# Substitutions in an antibody Fv directed at GspB

The starting design is an antibody Fv with no reliably modelled position on its target, the bacterial general secretion pathway protein GspB. All structures and binding outcomes here come from computational prediction, not from measurement.

Target sequence: MILEVLVYSERASERLVFISGQKYVEGQRVDGKFVLEAITEEGALLSHEGQRLLLSPRLNPYRPAGRAR

Starting design: VH: QVQLQQSGPGLVKPSQTLSLTCGISGDSVSRKGQAWNWLRQSPSRGLEWLGRTDAYYSGDNDYAVSMKSRITINPDTSRNQFSLQLNSVTPEDTAVYYCARVNAYIQVRPLEIFDVWGRGTLVTVSS VL: QSVLTQPPSASGTPGQRVTISCSGSSSKTAGDGANWYQQVPGKPPKLLIYYNKIRESGVSDRFSGSKSGTSASLAISGLQSEDEADYYCEAVDDSLGEPVFGGGTKLTVL

Predicted structure:
């Protein structure tokens, strides 16, 4: 699973993610078994059978040259 | 609703410093995750990204490789604005200059998404 | 030598569908995506679409985007006279880590 797009908003109805090419909103199932519990500024919080996973944009670093300073 | 208001002189002599200012309303220059950018547009070179500043992370500026020896972008939190200084200008620096915001709440790595733009300032470099 | 190549012009008549292509000189639009901007003469660029296909708030659903391999495309359906503008794609040059823009496409509505 790859978090491709993270759109956060203070209004929950505007939050969305794209995970492995598919759009999800809070409460929807991902990969048929994870529940998308929350969309946060840090990532997508997924859950399955009491275990939690934070799927973070940090898996795709976005400032390769600028951060070297 | 966020708006960017540009100001600065429209005529600069060769070898002098081009200076522009971008005022921000409806947002803060220091808001976490925001990047504040300068771009320019000319008929010969098209749209070019010049650089950005992130006032929240002090000293976290990033400049285009082609401009880096001549450019400075500074935030001013007290006036809620950010500036462009481009040294040693030539007629090839004649362009419409834009300030623009990258939206902190839309993360699509590695893309830079310029969601709000100033109206542009034509700067002519001529003797 | 633009990193992103667009046709310099495109045209259509009202009601038609027009597409505008954007091709990378490397495979950089393949996994990273592209953004699309509209520029009406005398105005700054306006964000239309980000990450290939996501419409910015307030943008008409007549605008759509797609990506196939290393190319991105903007489509405008139900063409209207107010769509006459310049259109730019934008992506990140992965060798420099910088935003780069295509050369632009001037759309004429006949």
């Amino acid at each position: 699973m790859i978090l491709e797009v993270l759109v956060y908003s203070e209004r929950a109805s505007e939050r969305l993610v794209f995970i492995s090419g598919q759009k999800y909103v809070e409460g929807q199932r991902v990969d048929g078994k994870f529940v998308l519990e929350a969309i946060t500024e840090e990532g997508a919080l997924l859950s399955h059978e009491g275990q939690r996973l934070l799927l973070s944009p940090r898996l795709n670093p976005y400032r390769p040259a600028g951060r070297a300073r | 609703q966020v708006q960017l208001q540009q100001s600065g002189p429209g005529l600069v002599k060769p070898s002098q410093t081009l200076s522009l200012t971008c005022g921000i309303s409806g947002d803060s220059v220091s808001r976490k995750g925001q990047a504040w950018n300068w771009l320019r547009q000319s008929p010969s070179r098209g749209l070019e990204w010049l650089g950005r500043t992130d006032a929240y992370y002090s000293g976290d500026n990033d400049y285009a490789v082609s401009m880096k020896s001549r450019i400075t972008i500074n935030p001013d939190t007290s006036r809620n604005q950010f500036s462009l200084q481009l040294n040693s200008v030539t007629p090839e620096d004649t362009a419409v200059y834009y300030c623009a915001r990258v939206n902190a709440y839309i993360q699509v790595r590695p893309l830079e998404i310029f969601d709000v733009w100033g109206r542009g300032t034509l700067v002519t470099v001529s003797s | 030598q633009s990193v992103l190549t667009q046709p310099p012009s495109a045209s259509g008549t009202p009601g038609q569908r027009v597409t505008i292509s954007c091709s990378g000189s490397s495979s950089k639009t393949a996994g990273d995506g592209a953004n699309w901007y509209q520029q009406v003469p005398g105005k700054p660029p306006k964000l239309l679409i980000y990450y290939n296909k996501i419409r910015e708030s307030g943008v008409s659903d007549r605008f759509s985007g797609s990506k196939s391999g290393t190319s991105a495309s903007l489509a405008i359906s139900g063409l209207q006279s107010e769509d006459e503008a310049d259109y730019y794609c934008e992506a990140v040059d992965d060798s420099l880590g910088e935003p780069v823009f295509g050369g632009g496409t001037k759309l004429t509505v006949l």

The prefixes H: and L: mark the binder's heavy and light chains, and residues without a prefix belong to GspB. Numbering is sequential along each chain and follows no antibody scheme. Each round modifies the reference, the best design up to that point, and is compared with it.

## The CDR-L2 region and CDR-H3

Round 1 introduces L:Tyr50Asp, and predicted binding is reduced. A small acid replaces an aromatic ring in the framework beside CDR-L2. Neither design settles into a dependable pose, so contacts cannot explain the difference.

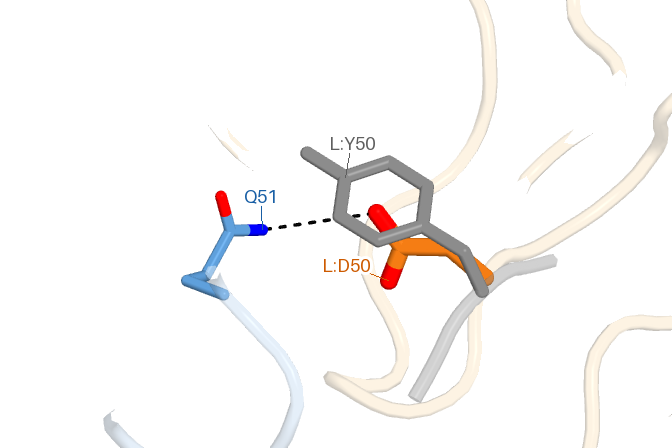
L:Tyr50Asp near Gln51, with the old binder laid onto the new pose, the old side chain in gray, the new one in orange and the target in blue. Throughout, dashed lines are the polar contacts of just the one model drawn; the discussion ignores those that don't recur across predictions.

In round 2, H:Arg109Tyr greatly improves predicted binding. The Fv now takes a defined position, with this CDR-H3 tyrosine against the target loop at Arg58, Leu59 and Asn60. A neutral ring plausibly suits this arginine-bearing loop better than another positive charge does. The variant becomes the reference.

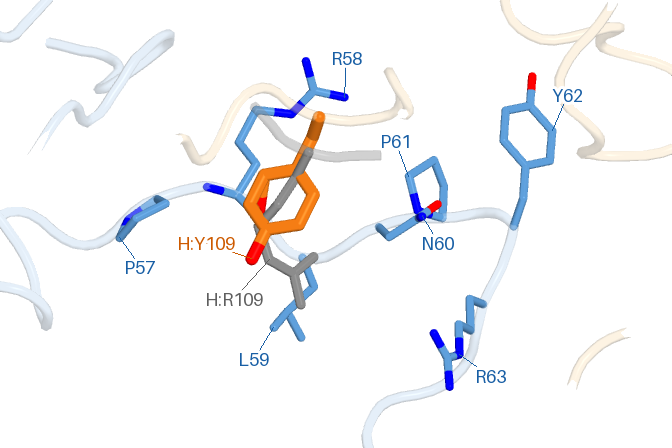
H:Arg109Tyr beside the target segment from Pro57 to Arg63.

With L:Lys53Glu in round 3, predicted affinity increases, and the substitution is kept. This CDR-L2 position touches Phe18 before and after, so its own contact does not explain the gain. Elsewhere, H:Ile106 gains contact with Val7, L:Tyr51 with Phe18 and L:Ile54 with Leu16. This added hydrophobic packing may outweigh the losses: H:Tyr57 leaves Arg69, H:Tyr109 leaves Arg58, and L:Tyr51 gives up a hydrogen bond to Glu4.

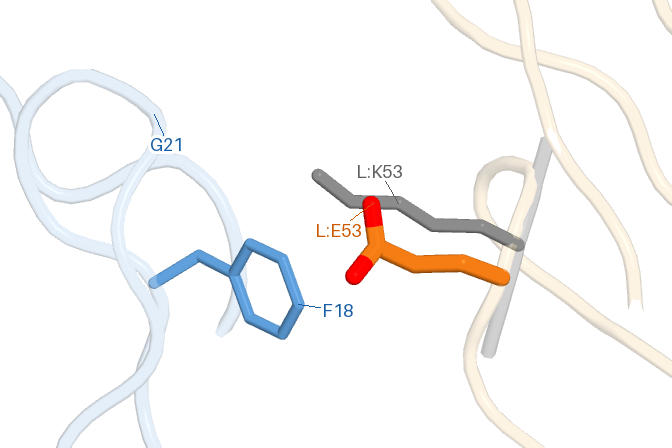
L:Lys53Glu with Phe18 and Gly21.

Round 4 tests L:Tyr50Ala, which is predicted to be strongly deleterious. In the reference, the tyrosine rests on Val7 in a target strand, whereas the alanine variant cannot be placed with confidence. A methyl group is probably too short to cover the valine.

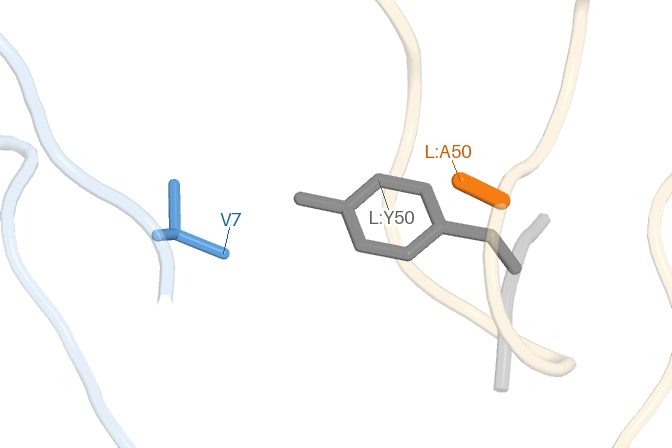
L:Tyr50Ala with Val7.

## CDR-H2 and the residues facing the target's strands

Round 5 combines H:Tyr57Phe, L:Tyr50Arg, L:Tyr51Phe and L:Ile54Phe, and predicted binding is much weaker. In the reference, H:Tyr57 of CDR-H2 only grazes Gly66, while the light-chain residues cover Val5, Val7, Leu16 and Phe18. The variant has no dependable pose. Placing arginine against Val7 is a plausible cause, but the round does not separate the substitutions.

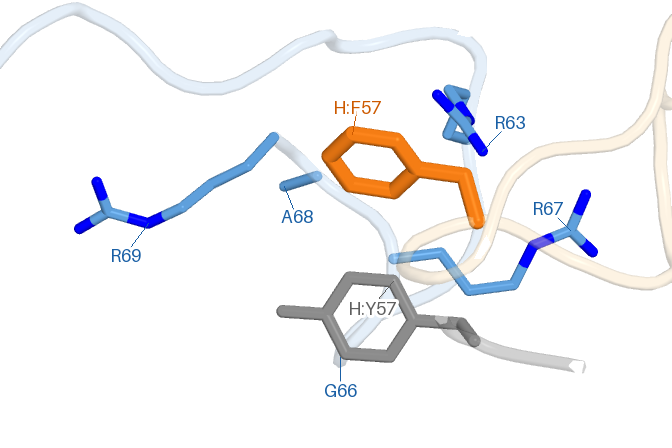
H:Tyr57Phe near Arg63 and Gly66 to Arg69, with the variant laid onto the earlier design's pose.

The predicted effect of L:Ile54Met in round 6 is strongly negative. The CDR-L2 isoleucine sits against Leu16 and Phe18, and with methionine the placement of the whole Fv becomes uncertain. Both side chains are hydrophobic, which suggests that the compact, branched shape matters here.

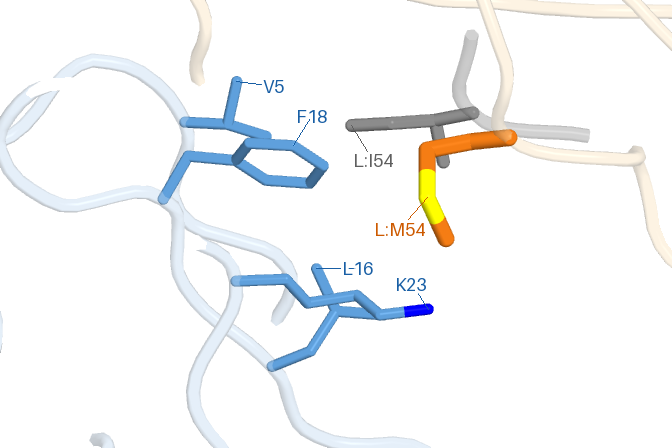
L:Ile54Met with Val5, Leu16, Phe18 and Lys23.

Round 7 makes H:Asp54Gly, H:Asp60Leu, H:Tyr105Leu and H:Val108Ile, and predicted affinity decreases. Glycine removes the salt bridge from H:Asp54 to Arg63. H:Leu105 keeps the backbone hydrogen bond with Tyr8 and the packing against Tyr8 and Glu41, but loses the tyrosine's hydrogen bond to Glu41. H:Ile108 meets Val5 as valine did, and H:60 has no steady contact in either form. The pose shifts, exchanging contacts along Asn60 to Tyr62. The lost polar bonds may explain the decline, though neither is tested alone.

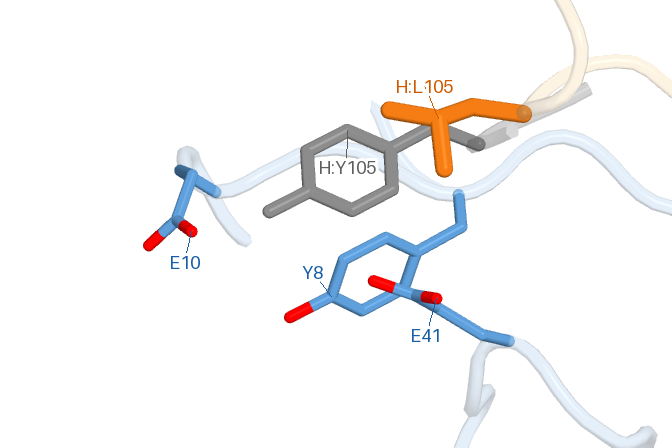
H:Tyr105Leu with Tyr8, Glu10 and Glu41.

In round 8, L:Tyr51Arg sharply reduces predicted binding. The tyrosine spans Val5 and Phe18, but arginine retains only Val5. As the Fv moves, H:Tyr109 gains contact with Arg58, Leu59 and Pro61, and H:Pro110 leaves Pro61. The new loop contacts apparently cannot make up for trading a ring for a charge on the hydrophobic patch.

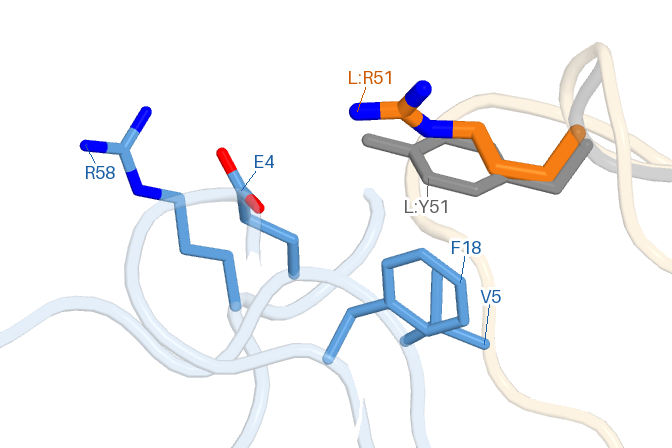
L:Tyr51Arg with Glu4, Val5, Phe18 and Arg58.

## The middle of CDR-H3

Round 9 introduces H:Gln107Trp, and predicted binding is stronger. Glutamine lies against Leu6, pairs with its backbone and hydrogen bonds to the backbone of Glu41. Tryptophan gives up the Glu41 bond but keeps the pairing, and its ring system spreads over Leu3 to Leu6, Pro57, Asn60 and Arg63. Filling this space between strand and loop is the likely benefit.

The pose also adjusts. H:Tyr109 leaves Asn60 and forms a backbone hydrogen bond with Glu4, extending the pairing of CDR-H3 with the target strand. H:Tyr57 gains a hydrogen bond to Arg58, while the H:Asp54 salt bridge to Arg63 is lost. This variant is the new reference.

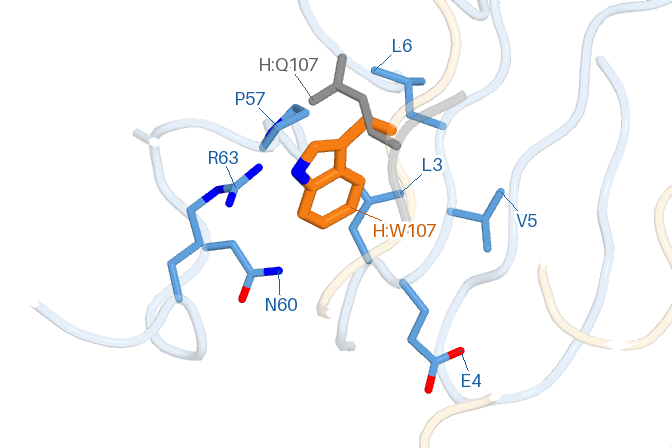
H:Gln107Trp among Leu3 to Leu6, Pro57, Asn60 and Arg63.

Round 10 restores a starting residue with H:Tyr109Arg, and the predicted effect is negative. The backbone bond with Glu4 survives a shift in pose, but the packing against Tyr62 and Arg63 and the hydrogen bond to the Tyr62 backbone disappear. As in round 2, this loop appears to prefer tyrosine to arginine.

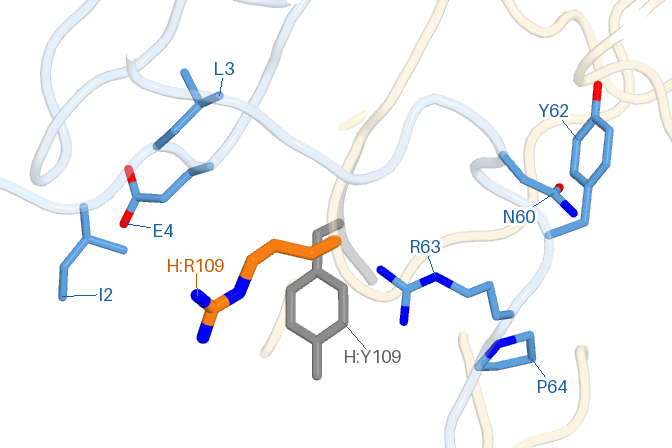
H:Tyr109Arg with Ile2 to Glu4, Asn60 and Tyr62 to Pro64.

Round 11 brings together H:Val29Ile, H:Ile106Val, H:Trp107Arg and H:Tyr109Arg, and predicted affinity decreases steeply. H:29 in CDR-H1 has no steady contact either way, and H:Val106 still meets Val7. H:Arg107 keeps the Leu6 backbone bond and bonds to the Glu41 backbone, but its packing shrinks to Leu6 and Pro57. H:Arg109 loses the Glu4 pairing and only brushes the target. Although H:Asp60 gains a salt bridge to Arg67 in the altered pose, removing both aromatic rings probably costs more.

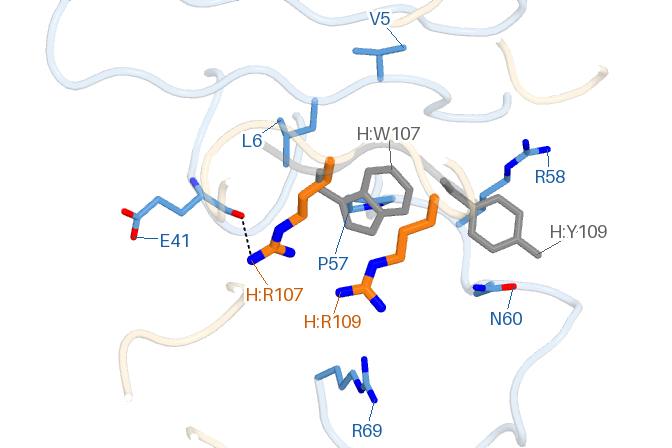
H:Trp107Arg and H:Tyr109Arg with Val5, Leu6, Glu41, Pro57, Arg58, Asn60 and Arg69.

In round 12, the set H:Arg52Tyr, H:Tyr105Gln, H:Ile106Leu and H:Tyr109Phe is predicted to be highly deleterious. In the reference, H:Arg52 hardly reaches Arg67, but the other residues line the target, with H:Tyr105 at Tyr8 and Glu41, H:Ile106 at Val7, and H:Tyr109 at Glu4, Tyr62 and Arg63. Phenylalanine lacks the hydroxyl that presumably bonds to the Tyr62 backbone. The variant yields no reliable pose, however, and the cause remains unresolved.

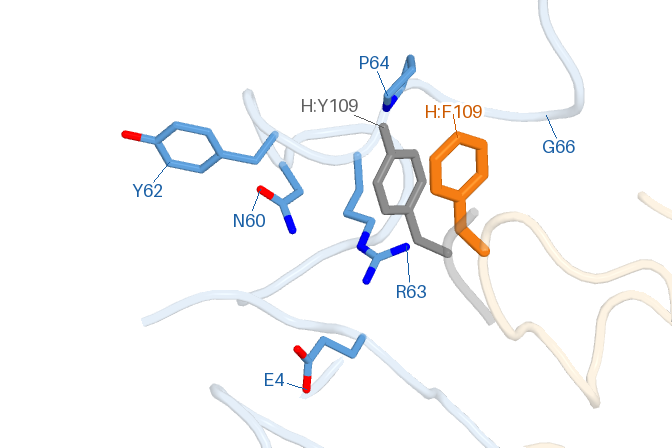
H:Tyr109Phe with Glu4, Asn60, Tyr62 to Pro64 and Gly66.

Round 13 tests H:Tyr109Phe with H:Glu112Lys, L:Ile54Phe and L:Gly97Ser, and predicted binding is greatly reduced. No defined complex emerges. H:Glu112 has no steady contact in the reference and L:Gly97 only skims Arg67, so suspicion falls on the missing hydroxyl and on the bulkier ring facing Leu16 and Phe18. Charge reversal at H:112 could also contribute, given the target's arginine-rich tail.

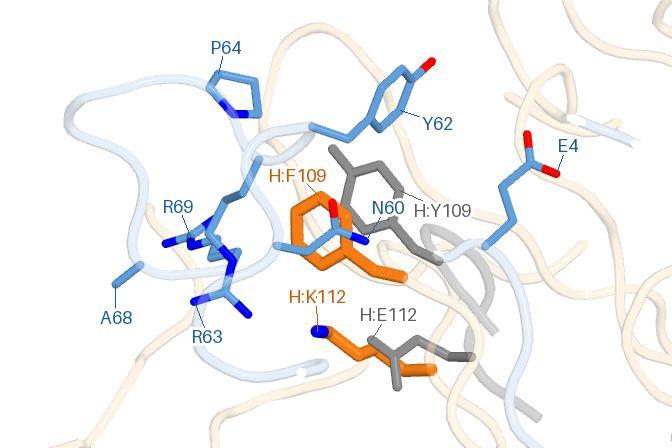
H:Tyr109Phe and H:Glu112Lys with Glu4, Asn60, Tyr62 to Pro64, Ala68 and Arg69.

## The flanks of CDR-H3 and the surrounding loops

With H:Lys32Gly in round 14, predicted binding is much weaker. This CDR-H1 lysine lies near Arg58, so removing it should relieve charge repulsion. However, glycine makes no steady contact, and the hydrogen bond from H:Tyr57 to Arg58 is lost as well. Its flexibility may loosen the neighbouring loops, but the contacts do not fully explain so large a decline.

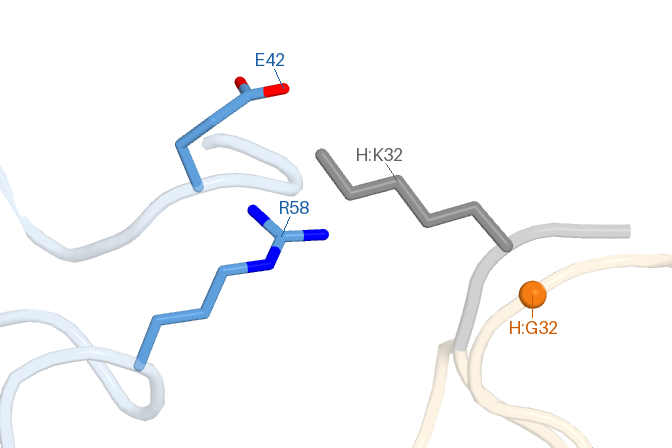
H:Lys32Gly with Glu42 and Arg58.

Round 15 combines H:Tyr105Lys, H:Pro110Phe, L:Asp32Lys and L:Val92Ile, and the set is predicted to be beneficial. H:Lys105 keeps the backbone bond and packing with Tyr8 but drops the Glu41 contacts. The other positions, previously without steady contacts, gather around Tyr62. L:Ile92 of CDR-L3 rests against it, while H:Phe110 and L:Lys32 of CDR-L1 touch it lightly.

In the shifted pose, H:Trp107 lies against Arg58 and bonds to its backbone, while H:Tyr57 loses its bond to Arg58 and H:Tyr109 leaves Arg63. One like-charge pair, H:Lys32 with Arg58, gives way to another, H:Arg52 with Arg63. Better enclosure of Tyr62 may underlie the gain, though no single substitution can be credited. All four are carried forward.

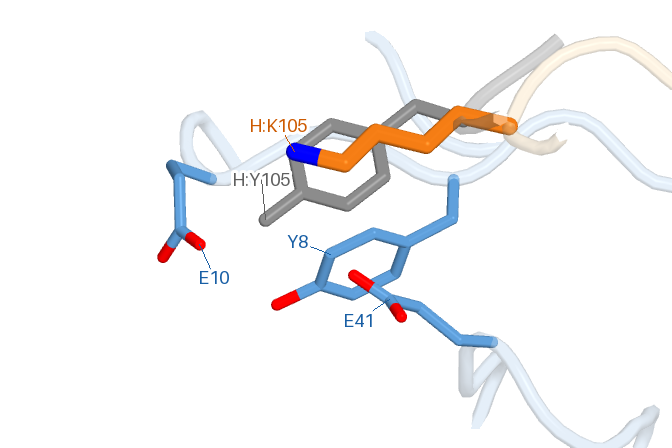
H:Tyr105Lys with Tyr8, Glu10 and Glu41.

Round 16 makes H:Asp54Thr, H:Glu112Ser, L:Tyr51Phe and L:Gly97Asp, with a strongly negative predicted effect. Serine removes the salt bridge that H:Glu112 now forms with Arg63. L:Phe51 still covers Val5 and Phe18 and adds Glu4. As the pose changes, Tyr62 loses its light contact with L:97 and meets H:Thr54, H:Ala35 and H:Arg52. H:Trp107 loses both its Leu6 packing and its bond to Arg58. The missing salt bridge and the disturbed tryptophan are both plausible causes.

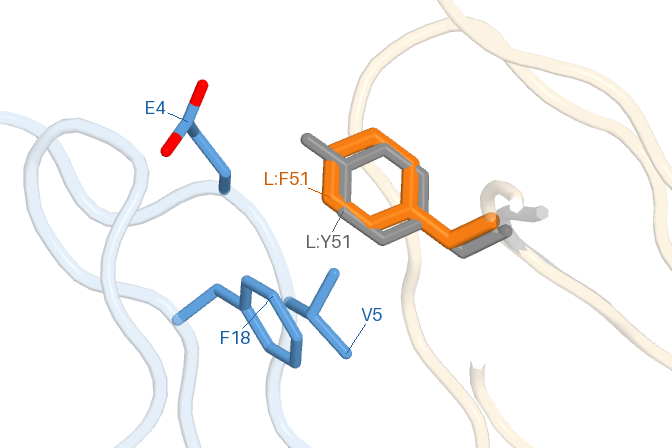
L:Tyr51Phe with Glu4, Val5 and Phe18.

In round 17, H:Ile106Tyr greatly decreases predicted affinity. Either residue makes only glancing contact with Leu6 and Val7, so the local contacts offer little explanation. H:Lys105 loses its packing against Tyr8 and H:Tyr57 leaves Arg69, suggesting that the larger ring disturbs how the loops sit.

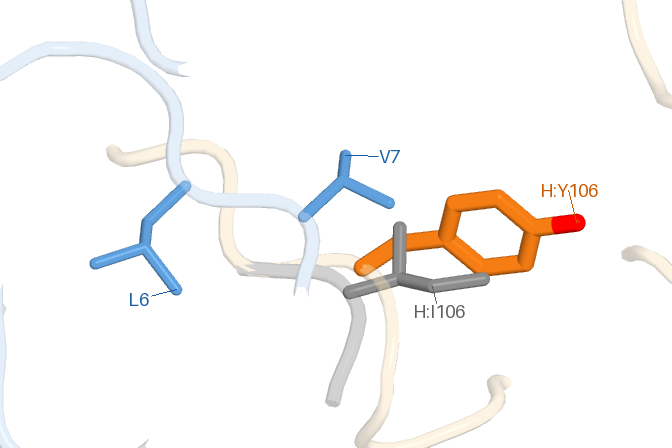
H:Ile106Tyr with Leu6 and Val7.

## The interface as a whole

The best design is the round 15 variant, which has a confidently modelled interface and much stronger predicted binding than the start. It carries H:Tyr105Lys, H:Gln107Trp, H:Arg109Tyr, H:Pro110Phe, L:Asp32Lys, L:Lys53Glu and L:Val92Ile.

Final design: VH: QVQLQQSGPGLVKPSQTLSLTCGISGDSVSRKGQAWNWLRQSPSRGLEWLGRTDAYYSGDNDYAVSMKSRITINPDTSRNQFSLQLNSVTPEDTAVYYCARVNAKIWVYFLEIFDVWGRGTLVTVSS VL: QSVLTQPPSASGTPGQRVTISCSGSSSKTAGKGANWYQQVPGKPPKLLIYYNEIRESGVSDRFSGSKSGTSASLAISGLQSEDEADYYCEAIDDSLGEPVFGGGTKLTVL

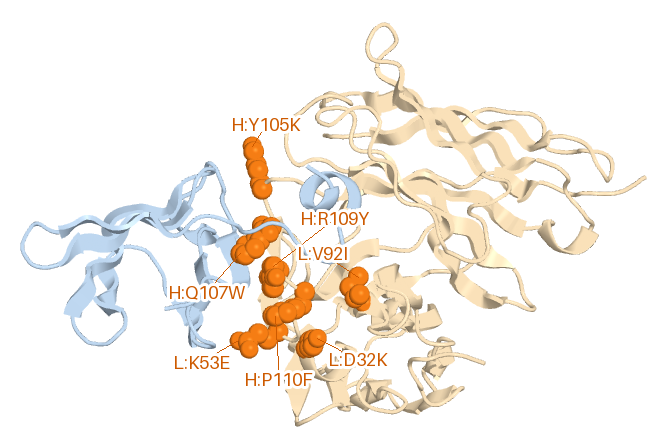
The final complex, with GspB in pale blue, the binder in pale orange and the side chains that differ from the start as orange spheres.

The predictions favor a CDR-H3 that runs alongside the target strand, with H:105, H:107 and H:109 making backbone hydrogen bonds to Tyr8, Leu6 and Glu4. Large aromatic side chains link this segment to the loop from Pro57 to Pro61, with tryptophan preferred at H:107 and tyrosine at H:109. Further along, the favored design has L:Ile92 against Tyr62, L:Asp94 hydrogen bonded to it, and the acidic H:Glu112 paired with Arg63.

Over the hydrophobic face of Val5, Val7, Leu16 and Phe18, the predictions favor tyrosines at L:50 and L:51, glutamate over lysine at L:53, and compact, branched side chains such as L:Ile54, H:Ile106 and H:Val108. They disfavor small or charged residues at L:50, arginine at L:51 or H:109, methionine at L:54, tyrosine at H:106 and glycine at H:32.